The site on this EthD domain-containing protein posed a mixed chemical problem. Its largely helical surface set phenylalanine and leucine side chains beside acidic and basic ones, so a nanobody had to cover nonpolar groups without leaving buried charges unpaired.

Target: MSFKVTVMYPNKLDTVFNMEHYLSNHMPLAEKIWGPLGLLNWELVEVVAGVDGKQSTFSVVNILTWNDGASYSAALKADDAARIFEDLPLVCNHEPIFVAGNVVARG

Starting nanobody: QVQLVESGGGLVQPGGSLRLSCAASGSLSSLNLVGWYRQAPGEQRESVASMFRNLPPTYADSVKGRFTISRDNAKNTVALQMNSLKPEDTAVYYCHALKFSPWDVDFYWGQGTQVTVSS

Co-folded model of the target and the binder:
């Protein structure tokens, strides 16, 4: 089964997330560099509410599907990954949180 | 865990020079990416210069030939030498670093130092 990395951007009062830059520059750069290294696809979610209908802790969530965990770990350390991480502060004024794991079941 | 503190900002005339310094509280050699970013009022943050592991430094096109990034692992500092300064270089300059672990990335930012290029 595949490996998932969920990237979550904070939903703070002063959060500025540049969706145009993300879609037009950041994600194409990530696909170019990480696609050959095992990034299979990604799904971007603009969060509308938390589970209880209250304000969510996160504003934007990107669900990345990787071939396996070893591919993801190696991709983080690839020389060209520097370009993606250098661009990340231009996406959002707050750092994202990464959560990585295996798919253990599907419904 | 790692703290970054910038110094060296100030007011300078066009054509002048400044040297920014970033002191790290932890070992600088354990960081995978170190660099400088800047943000002018009302503008988006932009990358200025960075060093990734053992690779040659990378510079924004607008600063190539004028700015030089360097690191001193013995003094645990990263410096940005800024020459031939222009009014367009006016911004708050931030020191930034990344540390990789197998599944995570740790991000570190300084609080910033103001650089003003004006007559």
């Amino acid at each position: 089964m595949s490996f998932k990395v969920t990237v979550m951007y904070p939903n703070k009062l002063d959060t500025v997330f540049n969706m145009e830059h993300y879609l037009s520059n950041h994600m194409p750069l990530a696909e170019k560099i990480w696609g050959p290294l095992g990034l299979l696809n990604w799904e971007l979610v603009e969060v509308v509410a938390g589970v209880d209908g209250k304000q969510s802790t996160f504003s934007v969530v990107n669900i990345l599907t990787w071939n396996d965990g070893a591919s993801y770990s190696a991709a983080l350390k690839a020389d060209d990954a520097a370009r993606i991480f250098e661009d990340l502060p231009l996406v959002c004024n707050h750092e994202p949180i990464f959560v990585a794991g295996n798919v253990v079941a599907r419904g | 865990q790692v703290q970054l503190v910038e110094s060296g900002g100030g007011l300078v005339q066009p054509g002048g020079s400044l040297r920014l310094s970033c002191a790290a509280s932890g070992s600088l050699s354990s960081l995978n990416l170190v660099g400088w970013y800047r943000q002018a009022p009302g503008e988006q943050r932009e990358s200025v210069a960075s060093m990734f592991r053992n690779l040659p430094p990378t510079y924004a096109d607008s600063v190539k030939g004028r700015f030089t990034i360097s690191r001193d692992n013995a003094k645990n500092t990263v410096a940005l030498q800024m020459n031939s300064l222009k009014p367009e270089d006016t911004a708050v300059y931030y020191c930034h670093a990344l540390k990789f672990s197998p599944w995570d990335v740790d991000f570190y930012w300084g609080q910033g130092t103001q650089v003003t290029v004006s007559s």

All structures and outcomes were computed, not measured, with each effect coming from a comparison of predicted interfaces. The parent was the best design at the time. Numbering ran sequentially along each chain, not by an antibody scheme, and residues belong to the binder unless marked as the target's.

## Variant 1

Asparagine in place of Thr58, tyrosines in place of His96 and Phe107, and leucine in place of Pro102 lost heavily to the parent on predicted binding. Phe107 had rested against target Leu88, Glu95, Pro96 and Phe98, and Thr58 had hydrogen-bonded to target Arg83. No reliable pose emerged to show which change mattered.

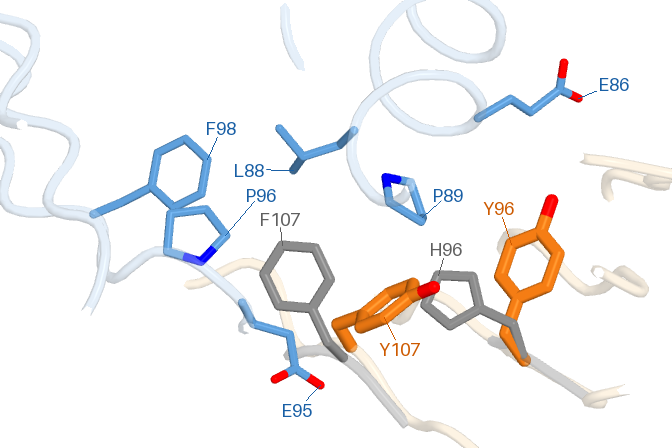
Tyr96 and Tyr107 (orange, old side chains gray) overlaid on the parent's pose near target Leu88, Pro89 and Phe98 (blue). Dashes in these pictures mark polar contacts in a single prediction; a bond that most other predictions lack is treated as absent in the text.

## Variant 2

Carrying aspartate in place of Phe52 and glutamate in place of Arg53, the nanobody was predicted to bind more weakly. Both original residues had contacted target Asp79, Arg53 through a salt bridge. The new acids plausibly repelled that carboxylate, although their placement was uncertain.

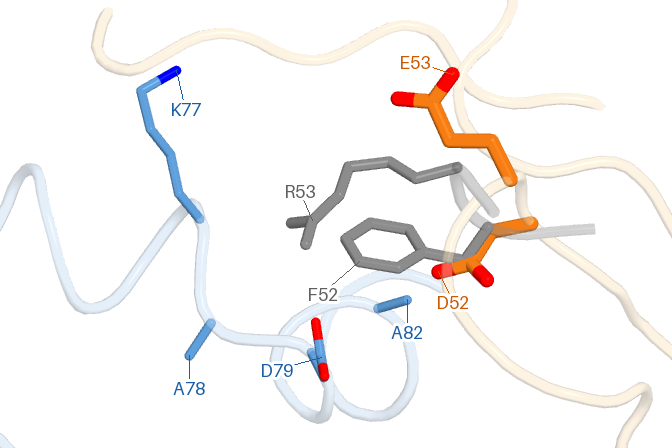
Asp52 and Glu53 with target Lys77, Asp79 and Ala82.

## Variant 3

The computed effect of isoleucine in place of Leu33 and threonine in place of Phe100 was reduced binding. Phe100 had covered target Leu76, Lys77 and Phe85. Threonine was perhaps too small for that patch, but the pose was unresolved and Ile33 may have contributed.

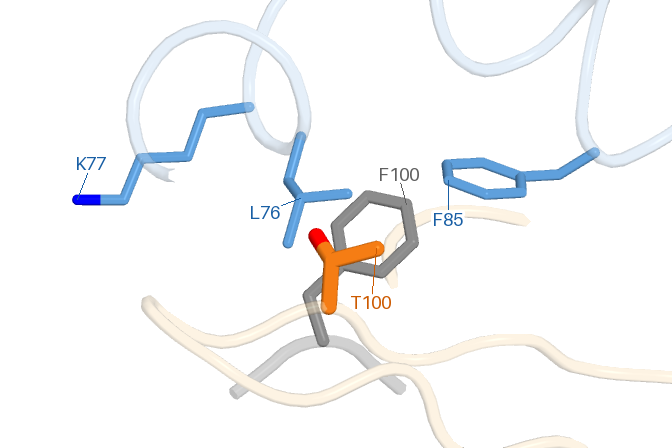
Thr100 with target Leu76, Lys77 and Phe85.

## Variant 4

With asparagine in place of Ser50, tryptophan of Phe52, serine of Arg53 and tyrosine of Phe100, expected affinity fell sharply. Serine could not reproduce arginine's salt bridge to target Asp79, one possible cost in a complex that could not be modelled with confidence.

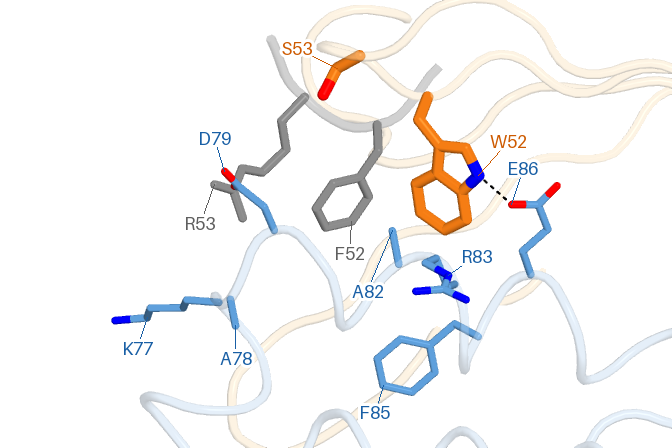
Trp52 and Ser53 with target Lys77, Asp79 and Ala82.

## Variant 5

Tyrosines in place of Phe52 and Phe107, phenylalanine in place of His96 and asparagine in place of Val105 lost by a wide margin on modelled binding. Val105 had touched target Leu76 and Phe85, where an amide might be costly to bury. No dependable structure tested that inference.

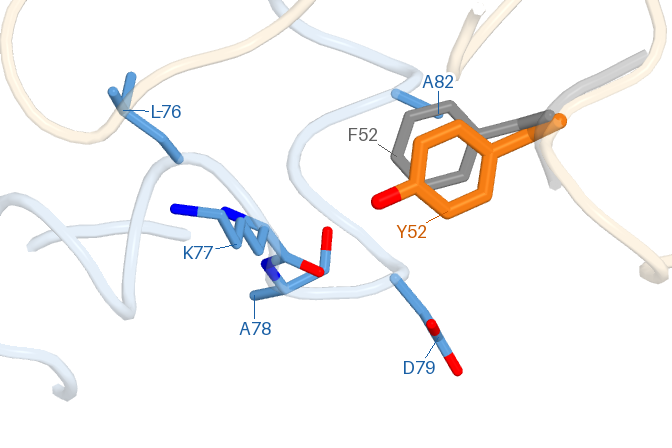
Tyr52 overlaid on the parent's pose near target Lys77, Asp79 and Ala82.

## Variant 6

Carrying tryptophans in place of Arg53 and Leu98, leucine in place of Asp104 and lysine in place of Phe107, the nanobody was predicted to be a much weaker binder. Its pose was uncertain. The loss of arginine's charge, crowding at target Phe85 and a new charge beside target Leu88 were all possible causes.

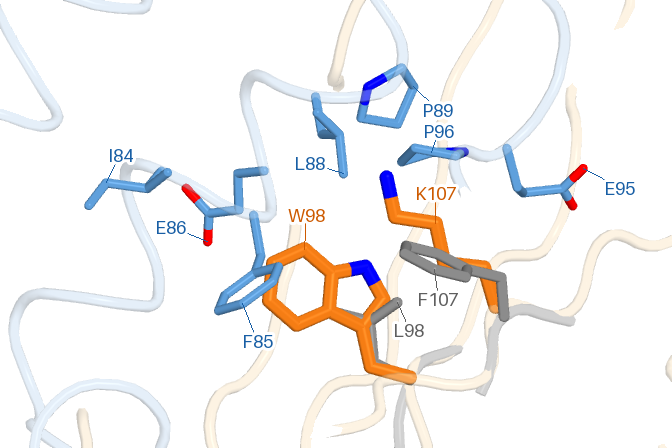
Trp98 and Lys107 overlaid on the parent's pose near target Phe85, Leu88 and Glu95.

## Variant 7

The effect of methionine in place of Leu33, alanine of Ser50, glycine of Ser101 and valine of Phe107 was a large reduction in computed binding. Alanine lacked the hydroxyl that had bonded to target Glu86, and valine offered less surface than the ring. The new contacts could not be established.

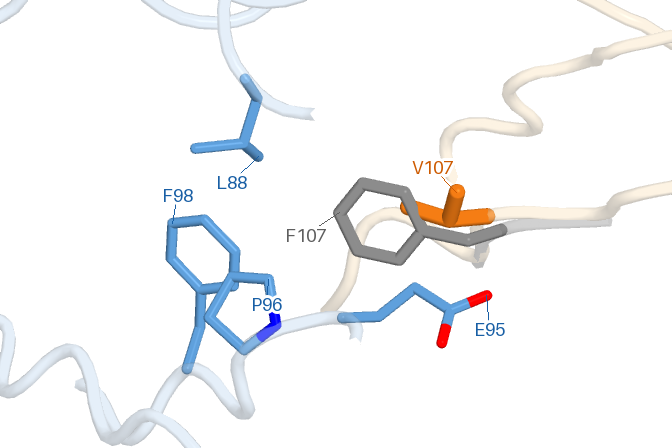
Val107 overlaid on the parent's pose near target Leu88, Glu95, Pro96 and Phe98.

## Variant 8

With tyrosine alone in place of Phe100, predicted affinity fell. The only addition was a hydroxyl on the ring that had lain against target Leu76, Lys77 and Phe85. It may have lacked room or a polar partner, though the geometry remained unsettled.

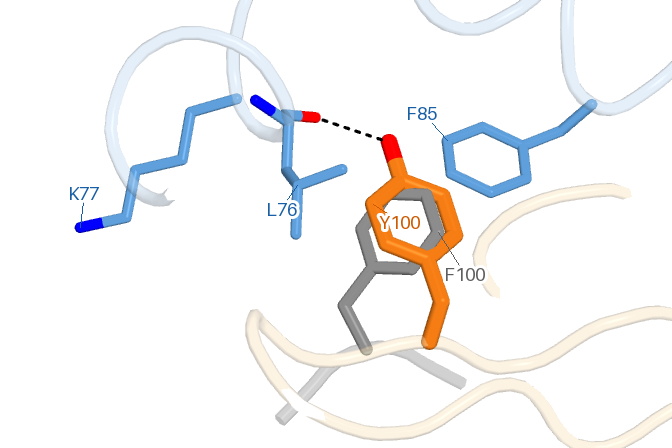
Tyr100 with target Leu76, Lys77 and Phe85.

## Variant 9

Arginine in place of Thr58 beat the parent on predicted binding. Threonine's hydrogen bond to target Arg83 gave way to packing against target Arg83 and Glu86 and a salt bridge with the latter. That pairing apparently outweighed the closeness of two positive charges. This variant became the parent.

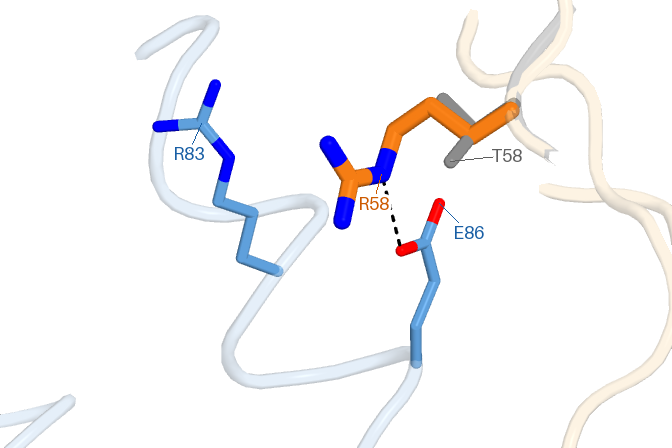
Arg58 with target Arg83 and Glu86.

## Variant 10

Carrying leucine in place of Ser50, the nanobody was expected to bind far more weakly. Leucine could not keep serine's hydrogen bond to target Glu86. In this parent, that may have left the carboxylate short of a partner, but no trustworthy pose confirmed it.

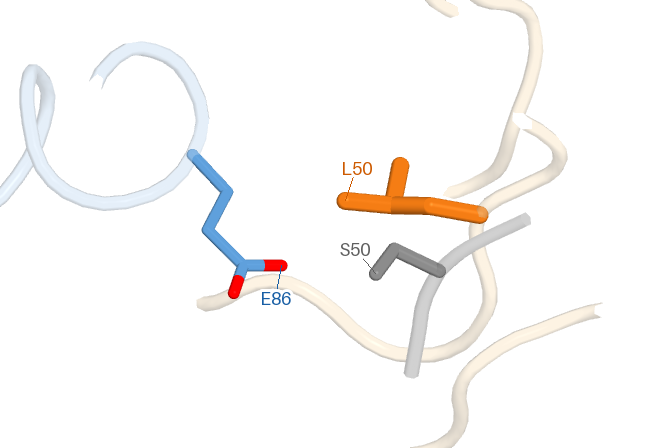
Leu50 with target Glu86.

## Variant 11

The modelled effect of alanine in place of Ser50 and serine in place of Leu55 was a steep reduction in binding. The substitutions removed a hydrogen-bond donor to target Glu86 and shortened a side chain that had leaned on target Asp79. With the complex poorly defined, either could have mattered.

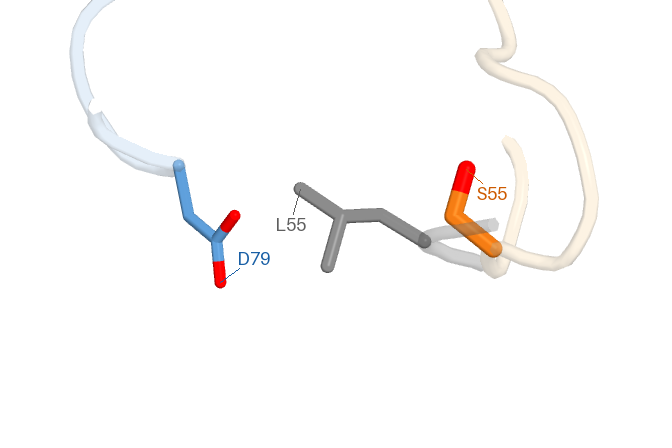
Ser55 overlaid on the parent's pose near target Asp79.

## Variant 12

With leucine in place of Ser50, glutamate of Ser101, tyrosine of Trp103 and isoleucine of Val105, predicted affinity rose sharply. Tyr103 kept tryptophan's contacts with target Phe3 and Gly69 and added target Tyr72 and Ala100. Whereas this parent's Val105 met only target Phe85, the larger isoleucine also reached target Leu76 and Phe98. Glu101 made no steady contact.

Leu50 lay against target Glu86, which gained a hydrogen bond from binder Ser47, while binder Leu33 lost touch with target Phe85 and Glu86. The replacement hydrogen bond might explain why leucine was tolerated here despite its cost alone. No substitution could be credited separately, and all four were carried forward.

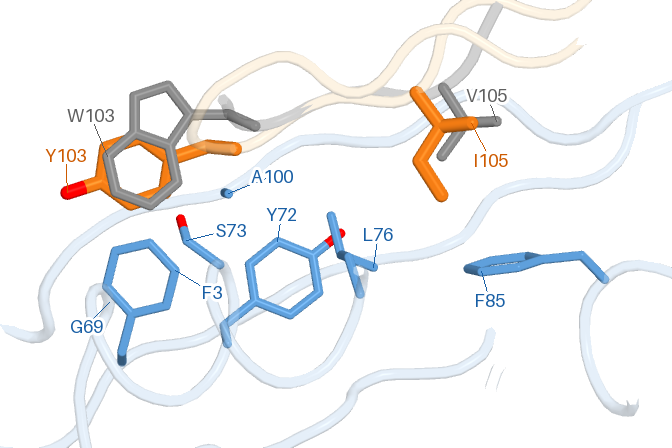
Tyr103 and Ile105 with target Phe3, Tyr72, Leu76 and Phe85.

## Variant 13

Isoleucine in place of Leu98 and glycine in place of Pro102 won against the parent on computed binding. Ile98 still met target Phe85, while Gly102 gave up a backbone hydrogen bond to target Ser73. Elsewhere, Tyr103 gained a backbone hydrogen bond to target Tyr72, Trp109 settled against target Glu95, and Phe52 left target Phe85. Glycine's flexibility perhaps let the loop adjust, but neither substitution was tested alone. Both entered the parent.

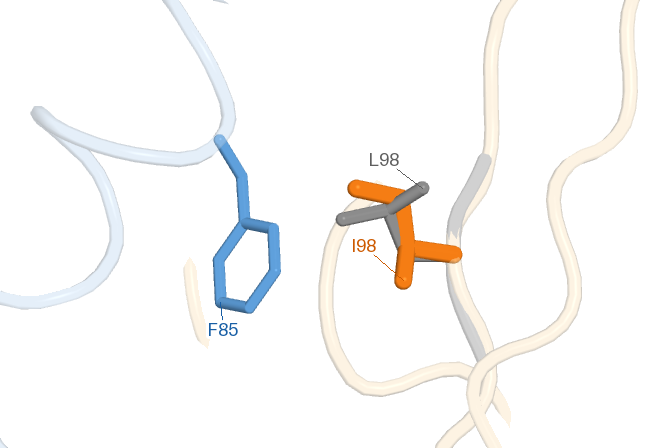
Ile98 with target Phe85.

## Variant 14

Carrying leucine in place of Phe52, tryptophan of Phe100, aspartate of Gly102 and asparagine of Tyr103, the nanobody was predicted to bind much more weakly. It could not be placed reliably. Asparagine seemed unlikely to replace the ring's packing against target Phe3 and Tyr72.

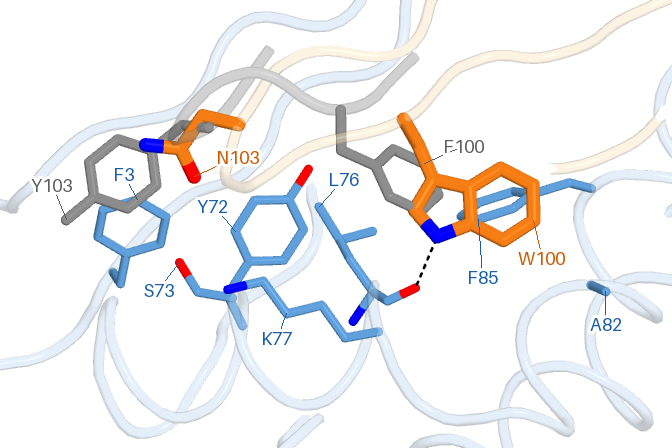
Trp100 and Asn103 with target Phe3, Tyr72, Leu76 and Phe85.

## Variant 15

The effect of just tryptophan in place of Phe100 and aspartate in place of Gly102 was a large reduction in predicted binding. Trp100 retained target Leu76 and Phe85, but both it and Phe52 lost target Lys77. Asp102 only grazed target Ser73 and Leu76, and Tyr103 lost its backbone hydrogen bond. The bulkier ring, the loss of glycine or both may have shifted the loop.

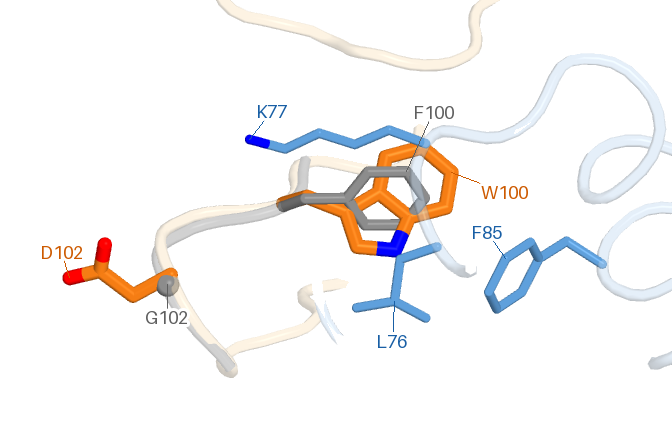
Trp100 and Asp102 with target Leu76, Lys77 and Phe85.

## Variant 16

With isoleucine in place of Phe52, tyrosines in place of Arg58 and Phe100, and valine in place of Ile105, expected affinity dropped steeply. The set removed the charge paired with target Glu86 and repeated Tyr100, previously unfavorable alone. Without a firm pose, the causes stayed uncertain.

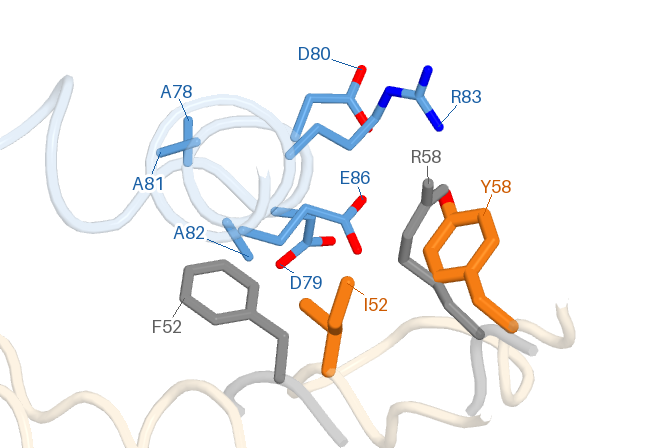
Ile52 and Tyr58 with target Asp79, Ala82, Arg83 and Glu86.

## Variant 17

Asparagine in place of Arg53, tryptophan of Tyr103, tyrosine of Ile105 and lysine of Phe107 lost heavily on modelled binding. Giving up the salt bridge to target Asp79 and disturbing the packing around target Phe98 were plausible reasons, though no convincing arrangement emerged.

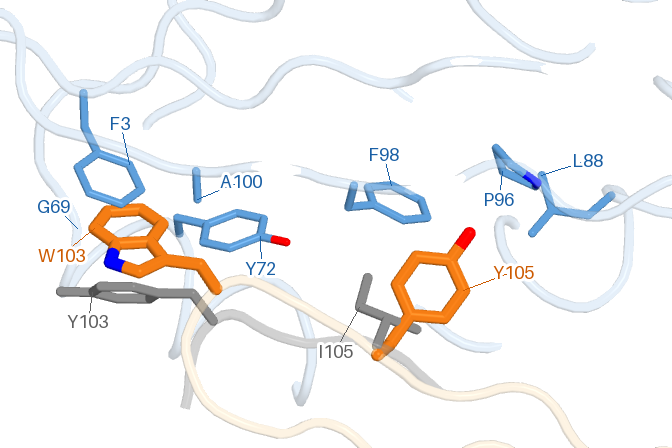
Trp103 and Tyr105 overlaid on the parent's pose near target Phe3, Tyr72 and Phe98.

## What the predictions favored

Variant 13 was the best design, with far better predicted binding than the start. It carried Leu50, Arg58, Ile98, Glu101, Gly102, Tyr103 and Ile105.

Final nanobody: QVQLVESGGGLVQPGGSLRLSCAASGSLSSLNLVGWYRQAPGEQRESVALMFRNLPPRYADSVKGRFTISRDNAKNTVALQMNSLKPEDTAVYYCHAIKFEGYDIDFYWGQGTQVTVSS

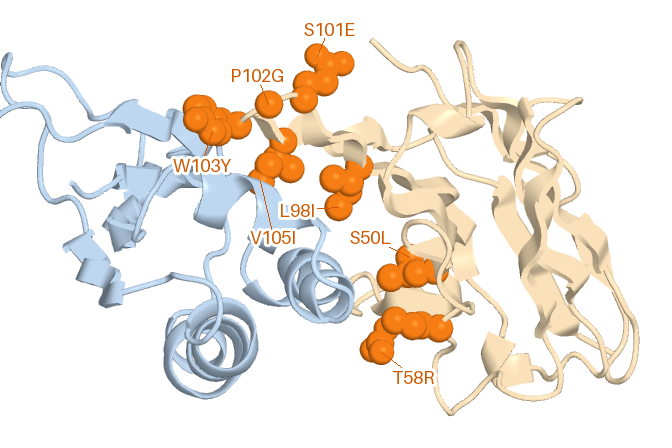
The final complex, with the target pale blue, the binder pale orange and side chains changed from the start as orange spheres.

The predictions favored a largely nonpolar CDR3 face: Ile98, Phe100 and Ile105 around target Phe85, Phe107 against target Leu88 and Phe98, and Tyr103, beside a flexible Gly102, against target Phe3 and Tyr72. They also favored partners for the target's acids, with Arg53 at target Asp79, supported by packing from Phe52 and Leu55, and Arg58 and Ser47 at target Glu86. Framework Tyr37 and Trp109 added hydrogen bonds and covered target Pro89.

They disfavored acids at binder positions 52 and 53, replacing Phe100, and removing the Ser50 hydroxyl without another donor for target Glu86. Every variant that replaced Phe52, Arg53 or Phe107 also fared worse, though always alongside other substitutions, so the case for keeping each was less direct.